Shaping a nanobody against a bacterial CENP-V/GFA domain protein

The target, a bacterial CENP-V/GFA domain-containing protein: MALLTHRGSCHCGAVRFEVDADLEAGTLRCNCSICRKTRAWLALVPADRFRLLAGEEMLADYRFGPGRIRHRFCRSCGVRPFGMSTDGRSVAVQITCLDDLSPEQLAALPIVYVDGANDRFDRPPALTSWL

The starting binder, a nanobody of 124 residues: QVQLQESGGGLVQAGGSLKLSCTASGLTFSNYNMGWFRQIARKKREFVASIRTFAGRTNYLDSVKGRFIISRDDAKNTLYLQMNSLKPEDTAVYYCAARLFYRFGTGEEDYDYWGQGTQVTVSS

Predicted starting complex, target first:
Amino acid sequence: MALLTHRGSCHCGAVRFEVDADLEAGTLRCNCSICRKTRAWLALVPADRFRLLAGEEMLADYRFGPGRIRHRFCRSCGVRPFGMSTDGRSVAVQITCLDDLSPEQLAALPIVYVDGANDRFDRPPALTSWL
Amino acid sequence: QVQLQESGGGLVQAGGSLKLSCTASGLTFSNYNMGWFRQIARKKREFVASIRTFAGRTNYLDSVKGRFIISRDDAKNTLYLQMNSLKPEDTAVYYCAARLFYRFGTGEEDYDYWGQGTQVTVSS
């Protein structure tokens, strides 16, 4: 697939967004402390390819450690549909929050595993079967 | 340690062909978009060609499009550049470069690792 506009939402529908992404260029799974708990499966895009359509008032922020990422979650349903870098340059979109992908399309997406637990985003962790 | 090692350079007459290779070690090749750059004497290094991981989408400098073919063999951790219909202005040091798949920029500054370069000289 080339660069396409995808629509996404939280579970309750209060938060809605669009993102322009080439999902065949790679997606990300990470073993860091937050990503293991959220079961993160991310598309990373420049911020100008992301548009929040509704639900700004329903979004809360979670930050920890050096505070480089705003983890945005819906106050109503608890789902985290995306995170934003604090420098405003990038957005990490949860793939499973995209509403326009079939299970077959999801299963075909290329996944890059990264060892974020050791701050090694250039290499996979030793164990990936649980990610 | 990550290493990119180019080979296949040399002297060739105008109109001839060369195939460059770049073998990568110390990295997971499928995590990287790969590129070729060249430096013509006394000029800035310029982009020549790139190939994305997974879907294999390619991009070329306009002046080499149709003459150069970039390819990758992920099973061998090797990037290639087939250079056909070579011209004297293609004379340069050719560099292999790797950037993580999630880098948004495509400029020289966005590449994480570089090879040492291989000389290509095209005689008239």

The site in question includes strand residues of the target such as Leu28, Leu44 to Pro46 and Val112 to Val114, flanked by loop residues such as Ala25, Gly26, Arg89 and Phe121 to Pro124. Residues are numbered sequentially along each chain, not by an antibody scheme. Every structure and outcome here is computed, and none comes from an experiment. Each round mutates the running best, initially the starting nanobody, for which the prediction finds no reliable pose.

1. What happens with alanine in place of the binder's Thr28, methionine in place of Asn31, leucine in place of Ala55 and aspartate in place of Phe104? These positions span all three binding loops, and none has known contacts. The variant scores below the start. Its pose is also uncertain, so the loss cannot be traced to any one mutation.

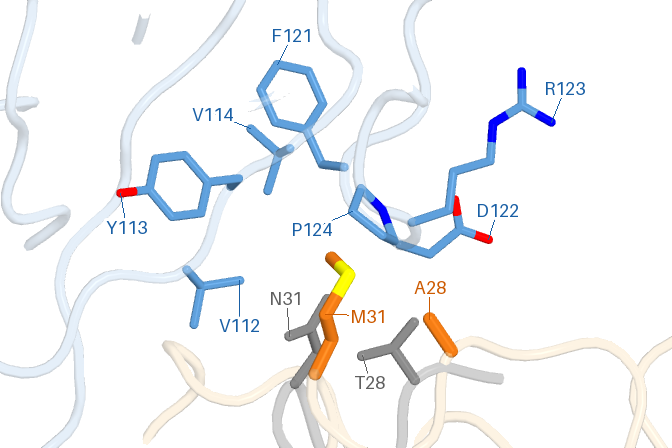
The binder's Met31 and Ala28 are shown with target Val112 to Val114 and Phe121 to Pro124, with old side chains gray, new ones orange and target residues blue. In every panel, a dashed line is a polar contact in that particular model; some don't hold up in repeat predictions, and the text doesn't count them.

2. How does serine fare in place of the binder's Phe54, a CDR2 residue with no established partner? It ranks lower. A large nonpolar ring gives way to a small hydroxyl side chain, but without a dependable pose there are no contacts to explain the result.

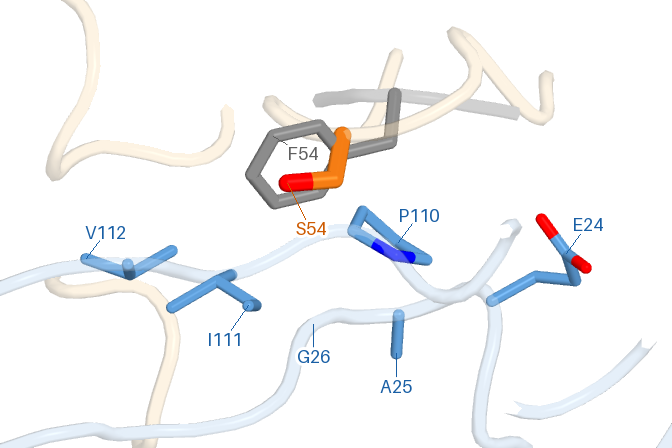
Serine replaces binder Phe54, shown with target Glu24 to Gly26 and Pro110 to Val112.

3. What about alanine in place of the binder's Arg52, tyrosine in place of Phe104 and arginine in place of Tyr113? None of the old residues can be assigned a contact. Together the mutations are expected to hurt. They remove a positive charge from CDR2 and add one to CDR3, and the binder still finds no settled position.

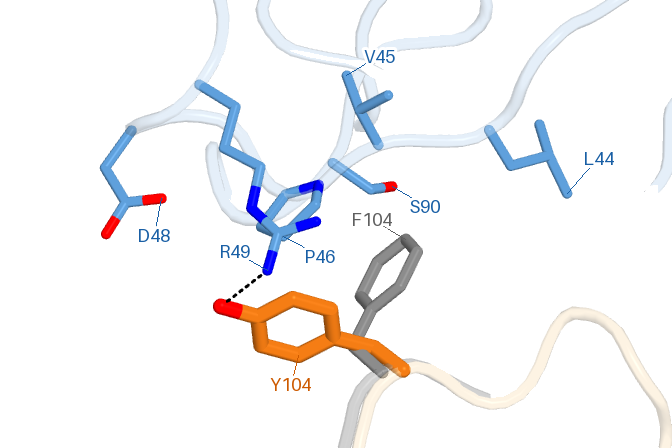
Tyrosine replaces binder Phe104, shown with target Leu44 to Pro46, Asp48, Arg49 and Ser90.

4. Suppose the binder has isoleucine in place of Phe54, whose partners are still unknown: how does it compare? It scores below the running best. The side chain stays hydrophobic while becoming smaller and branched, and the pose remains unresolved.

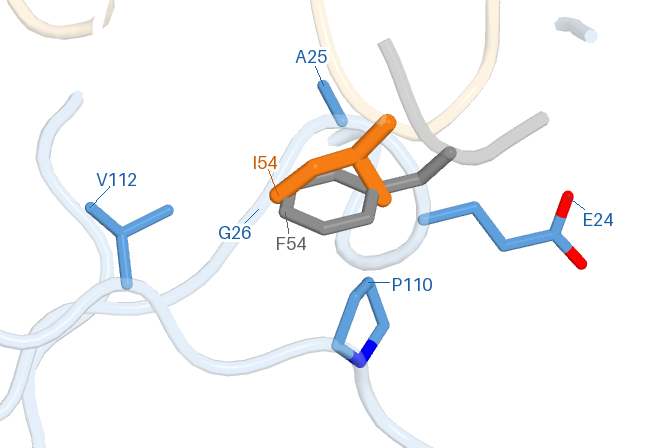
Isoleucine replaces binder Phe54, shown with target Glu24 to Gly26, Pro110 and Val112.

5. What does phenylalanine do in place of the binder's Arg57, another CDR2 residue without defined contacts? It is expected to reduce affinity. Exchanging a flexible, charged side chain for an aromatic ring yields no trustworthy interface in this background.

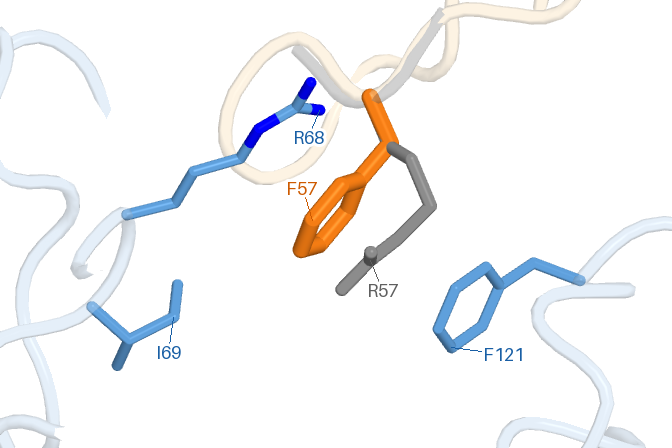
Phenylalanine replaces binder Arg57, shown with target Arg68, Ile69 and Phe121, with the old binder laid onto the new pose.

6. How does the binder respond to proline in place of Arg57, leucine in place of Phe104 and arginine in place of Tyr113, all without known partners? The combination ranks lower. Proline restricts the backbone and the other mutations each remove an aromatic ring, but the uncertain pose cannot show which matters.

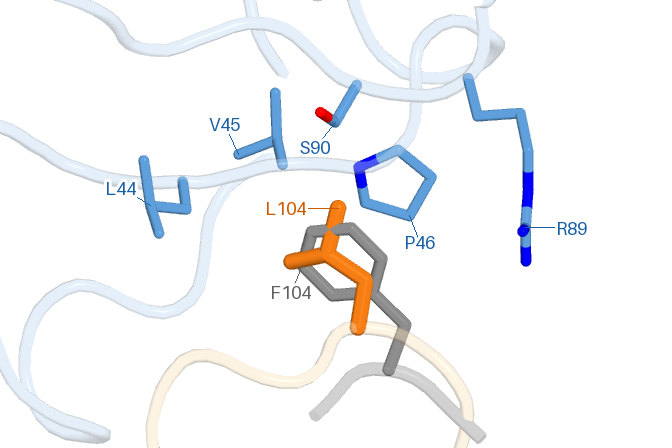
Leucine replaces binder Phe104, shown with target Leu44 to Pro46, Arg89 and Ser90.

7. And threonine in place of the binder's Phe54, which has yet to be located against the target? This is expected to hurt, and no clear pose emerges. Serine, isoleucine and threonine each fall below phenylalanine in the starting sequence, for reasons the structures do not reveal.

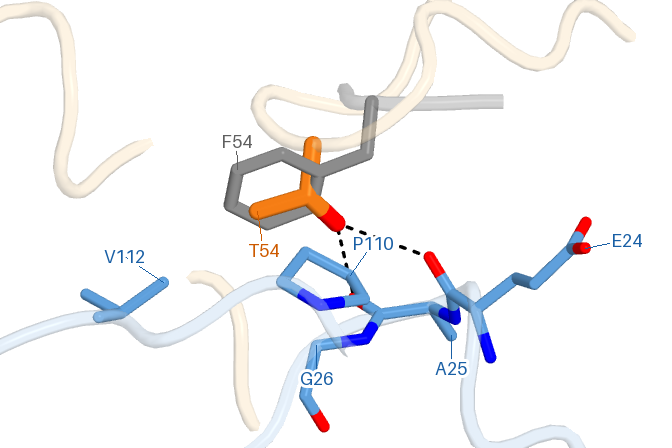
Threonine replaces binder Phe54, shown with target Glu24 to Gly26, Pro110 and Val112.

8. What comes of isoleucine in place of the binder's Leu100, tyrosine in place of Phe104 and phenylalanine in place of Tyr113? All sit in CDR3, with no contacts to go on. The variant scores below the running best. These conservative mutations, which move a branch point and add or remove a hydroxyl, leave the docking in doubt.

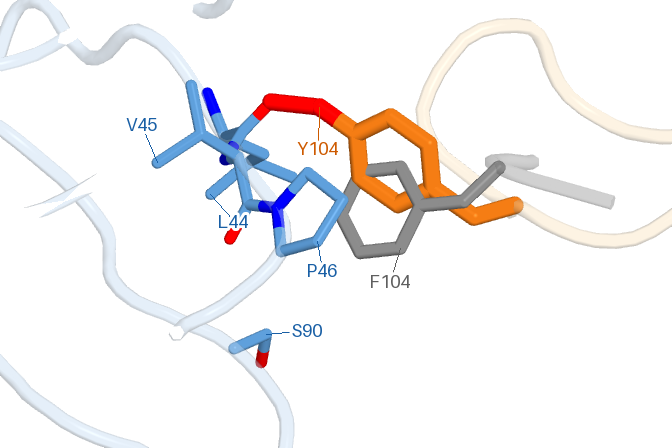
Tyrosine replaces binder Phe104, shown with target Leu44 to Pro46 and Ser90.

9. Where does the binder land with proline in place of Arg57, methionine in place of Phe104 and phenylalanine in place of Gly107? The old residues have no identifiable partners. The new design ranks lower. Adding proline and removing glycine both limit the shapes a loop can take, though nothing in this unreliable pose establishes that as the cause.

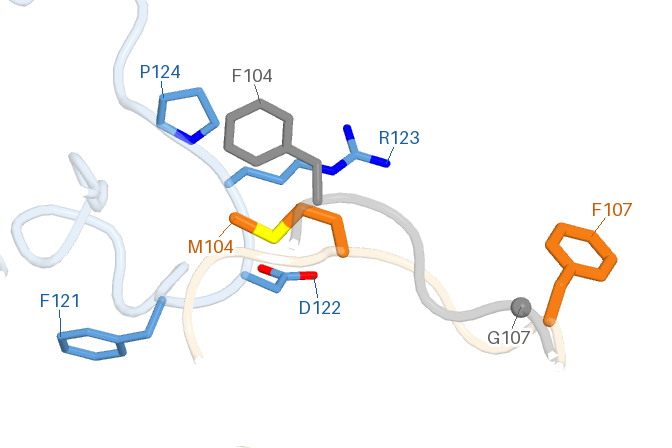
Methionine and phenylalanine replace binder Phe104 and Gly107, shown with target Phe121 to Pro124, with the old binder laid onto the new pose.

10. What is the effect of valine in place of the binder's Asn31, lysine in place of Arg57 and tyrosine in place of Phe104? Again the original contacts are unknown. The set is expected to reduce affinity. It keeps the charge in CDR2 and the ring in CDR3 while making CDR1 more hydrophobic, and it gives no credible pose.

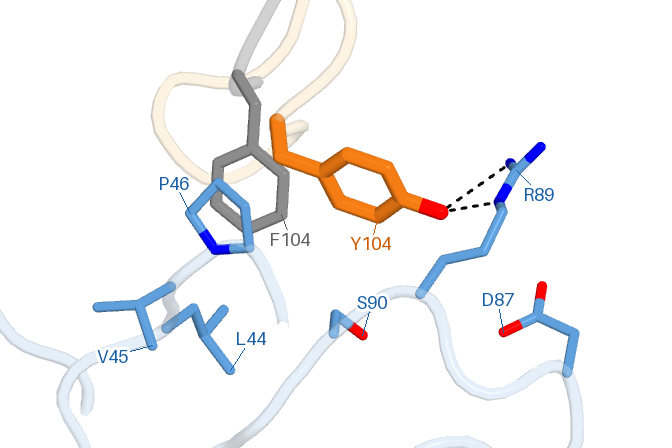
Tyrosine replaces binder Phe104, shown with target Leu44 to Pro46, Asp87, Arg89 and Ser90.

11. How about tryptophan in place of the binder's Phe54, valine in place of Phe101 and methionine in place of Phe104, none with a defined partner? The result scores below the running best. With bulk shifted from CDR3 to CDR2, the binder's position stays undetermined, and the starting sequence is kept.

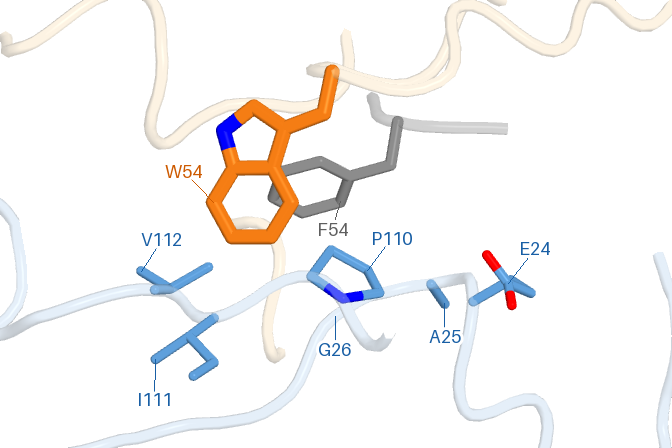
Tryptophan replaces binder Phe54, shown with target Glu24 to Gly26 and Pro110 to Val112.

12. What does tyrosine do in place of the binder's Asn31, a CDR1 residue with no established contacts? It ranks far higher and becomes the running best. A reliable pose appears, with Tyr31 lying against the target's Val112, Asp122, Arg123 and Pro124 and hydrogen bonding to the backbone of the target's Tyr113. As the only mutation, it earns the credit. Its ring probably fills the space between strand and loop while its hydroxyl reaches the backbone. Methionine and valine offer neither feature, although they were tried only alongside other mutations.

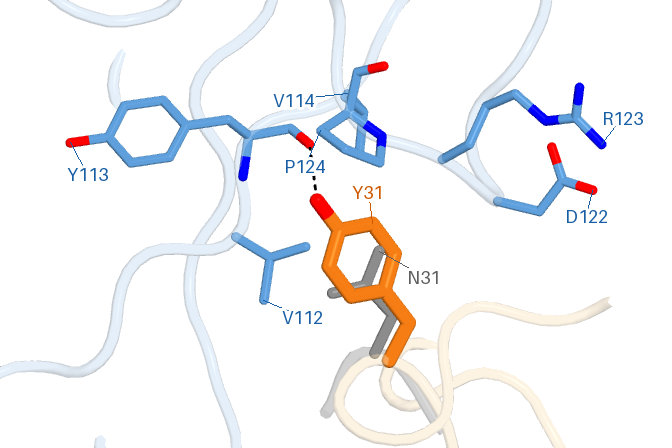
Tyrosine replaces binder Asn31, shown with target Val112 to Val114 and Asp122 to Pro124.

13. What follows from isoleucine in place of the binder's Phe54, glycine in place of Ala55 and phenylalanine in place of Arg57? Phe54 rests on the target's Ala25, Gly26, Pro110 and Val112, Ala55 grazes its Glu24, and Arg57 hydrogen bonds to the backbone of its Met1. The trio scores above the running best and is carried forward. The pose shifts, bringing Ile54 against the target's Gly26, Thr27, Leu28 and Val112. Gly55 makes a backbone-to-backbone hydrogen bond with target Ala25, and Phe57 settles on target Leu3, Val45, Pro46 and Arg49. Elsewhere, the binder's Tyr32 gains target Asp122 and its Leu100 gains target Phe121. Binder Phe101 moves from the target's Gly26 and Val112 to its Leu44, which binder Tyr102 leaves. Plausibly, glycine lets CDR2 approach closely while its neighbors cover nonpolar surface. Yet Ile54 and Phe57 each ranked lower alone in the starting sequence, so any benefit seems to depend on Tyr31, Gly55 or each other, and no single mutation can be credited.

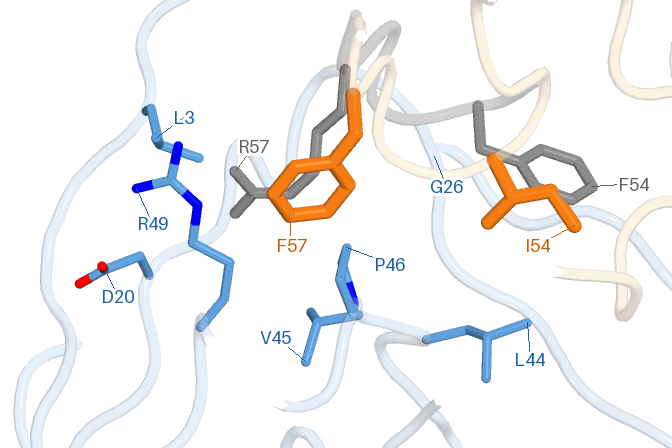
Isoleucine and phenylalanine replace binder Phe54 and Arg57, shown with target Leu3, Asp20, Gly26, Leu44 to Pro46 and Arg49, with the old binder laid onto the new pose.

14. How does the binder fare with isoleucine in place of Tyr31, valine in place of Phe57 and isoleucine in place of Phe104? Tyr31 and Phe57 occupy the patches just described, with Tyr31 also pressing on target Tyr113. Phe104 covers the target's Leu44 to Pro46, Arg89 and Ser90, and its backbone hydrogen bonds to that arginine. The variant ranks far lower, so the running best stands. Ile31 retains only target Val112 and Asp122 and makes no hydrogen bond, while Val57 merely brushes target Met1. Ile104 keeps the same neighbors but loses its hydrogen bond. In the shifted pose, binder Arg52 gains a salt bridge to target Asp22, and both it and Ile54 meet target Ala25. However, Ile54 leaves the target's Gly26 and Thr27, and binder Tyr32 leaves its Asp122. The likely reason for the drop is that short, branched side chains cannot reach as far as the rings at 31 and 57, though the three mutations are not tested separately.

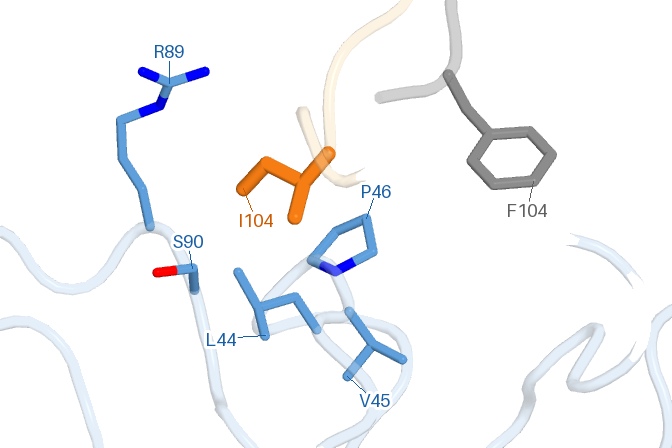
Isoleucine replaces binder Phe104, shown with target Leu44 to Pro46, Arg89 and Ser90, with the old binder laid onto the new pose.

15. What happens with isoleucine in place of the binder's Thr28, serine in place of Thr53, glutamine in place of Arg99 and tryptophan in place of Phe101? Thr28 just reaches target Asp122, Thr53 skims target Ala25, and Arg99 has no lasting contact. Phe101 sits among the target's Leu28, Leu44, Val114 and Phe121. The set is expected to enhance affinity and becomes the running best. Trp101 keeps those hydrophobic neighbors and adds a hydrogen bond to the backbone of target Phe121. Ile28 lies against target Arg123 and Tyr31 gains target Val114, while Ser53 and Gln99 contact as little as their predecessors. There are losses too: binder Leu100 leaves target Phe121, and target Arg89 loses both its hydrogen bond with binder Phe104 and a salt bridge with binder Asp110. Tryptophan's ring NH, which phenylalanine lacks, and the added packing of Ile28 may outweigh these, but the gain belongs to the group.

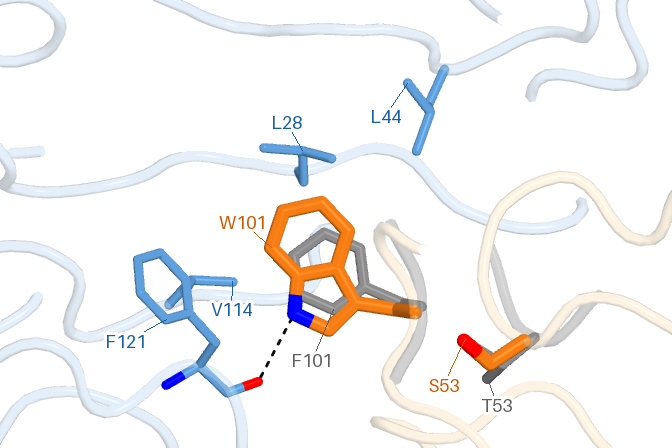
Tryptophan and serine replace binder Phe101 and Thr53, shown with target Leu28, Leu44, Val114 and Phe121.

The best design overall combines the mutations of rounds 12, 13 and 15. It ranks far higher than the start, and its interface is predicted with confidence.

Its sequence: QVQLQESGGGLVQAGGSLKLSCTASGLIFSYYNMGWFRQIARKKREFVASIRSIGGFTNYLDSVKGRFIISRDDAKNTLYLQMNSLKPEDTAVYYCAAQLWYRFGTGEEDYDYWGQGTQVTVSS

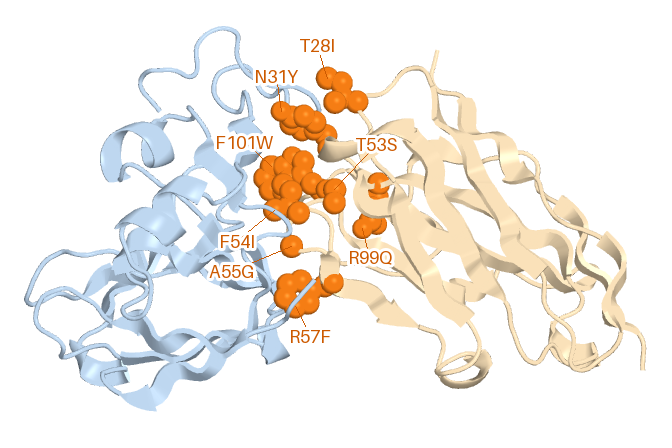
The whole final complex is shown with the target pale blue, the binder pale orange and the side chains that differ from the start as orange spheres.

What, then, does this target want from a binder? The predictions favor aromatic side chains that cover nonpolar surface and, where possible, hydrogen bond to the target's backbone. The firmest case is tyrosine at binder position 31, between the target's Val112 to Val114 strand and its Asp122 to Pro124 loop. Tryptophan at 101 follows the same pattern beside target Leu28, Leu44, Val114 and Phe121, though its evidence is shared with other mutations. Phenylalanines at 57 and 104 cover the region around target Val45 and Pro46. With Tyr31 present, CDR2 is favored with a branched hydrophobic residue at 54 and glycine at 55, together with Phe57. The binder's Ile28, Tyr32, Leu100 and Tyr102 complete the interface along the target's Phe121 to Arg123.

The predictions argue against shrinking the rings at 31, 57 and 104 together, and against relying on salt bridges: one appears in a design that ranks far lower, and another disappears from one that ranks higher. They also caution against judging a mutation for good before the binder has a settled pose, since Ile54 and Phe57 each score below the start alone yet both belong to the best design.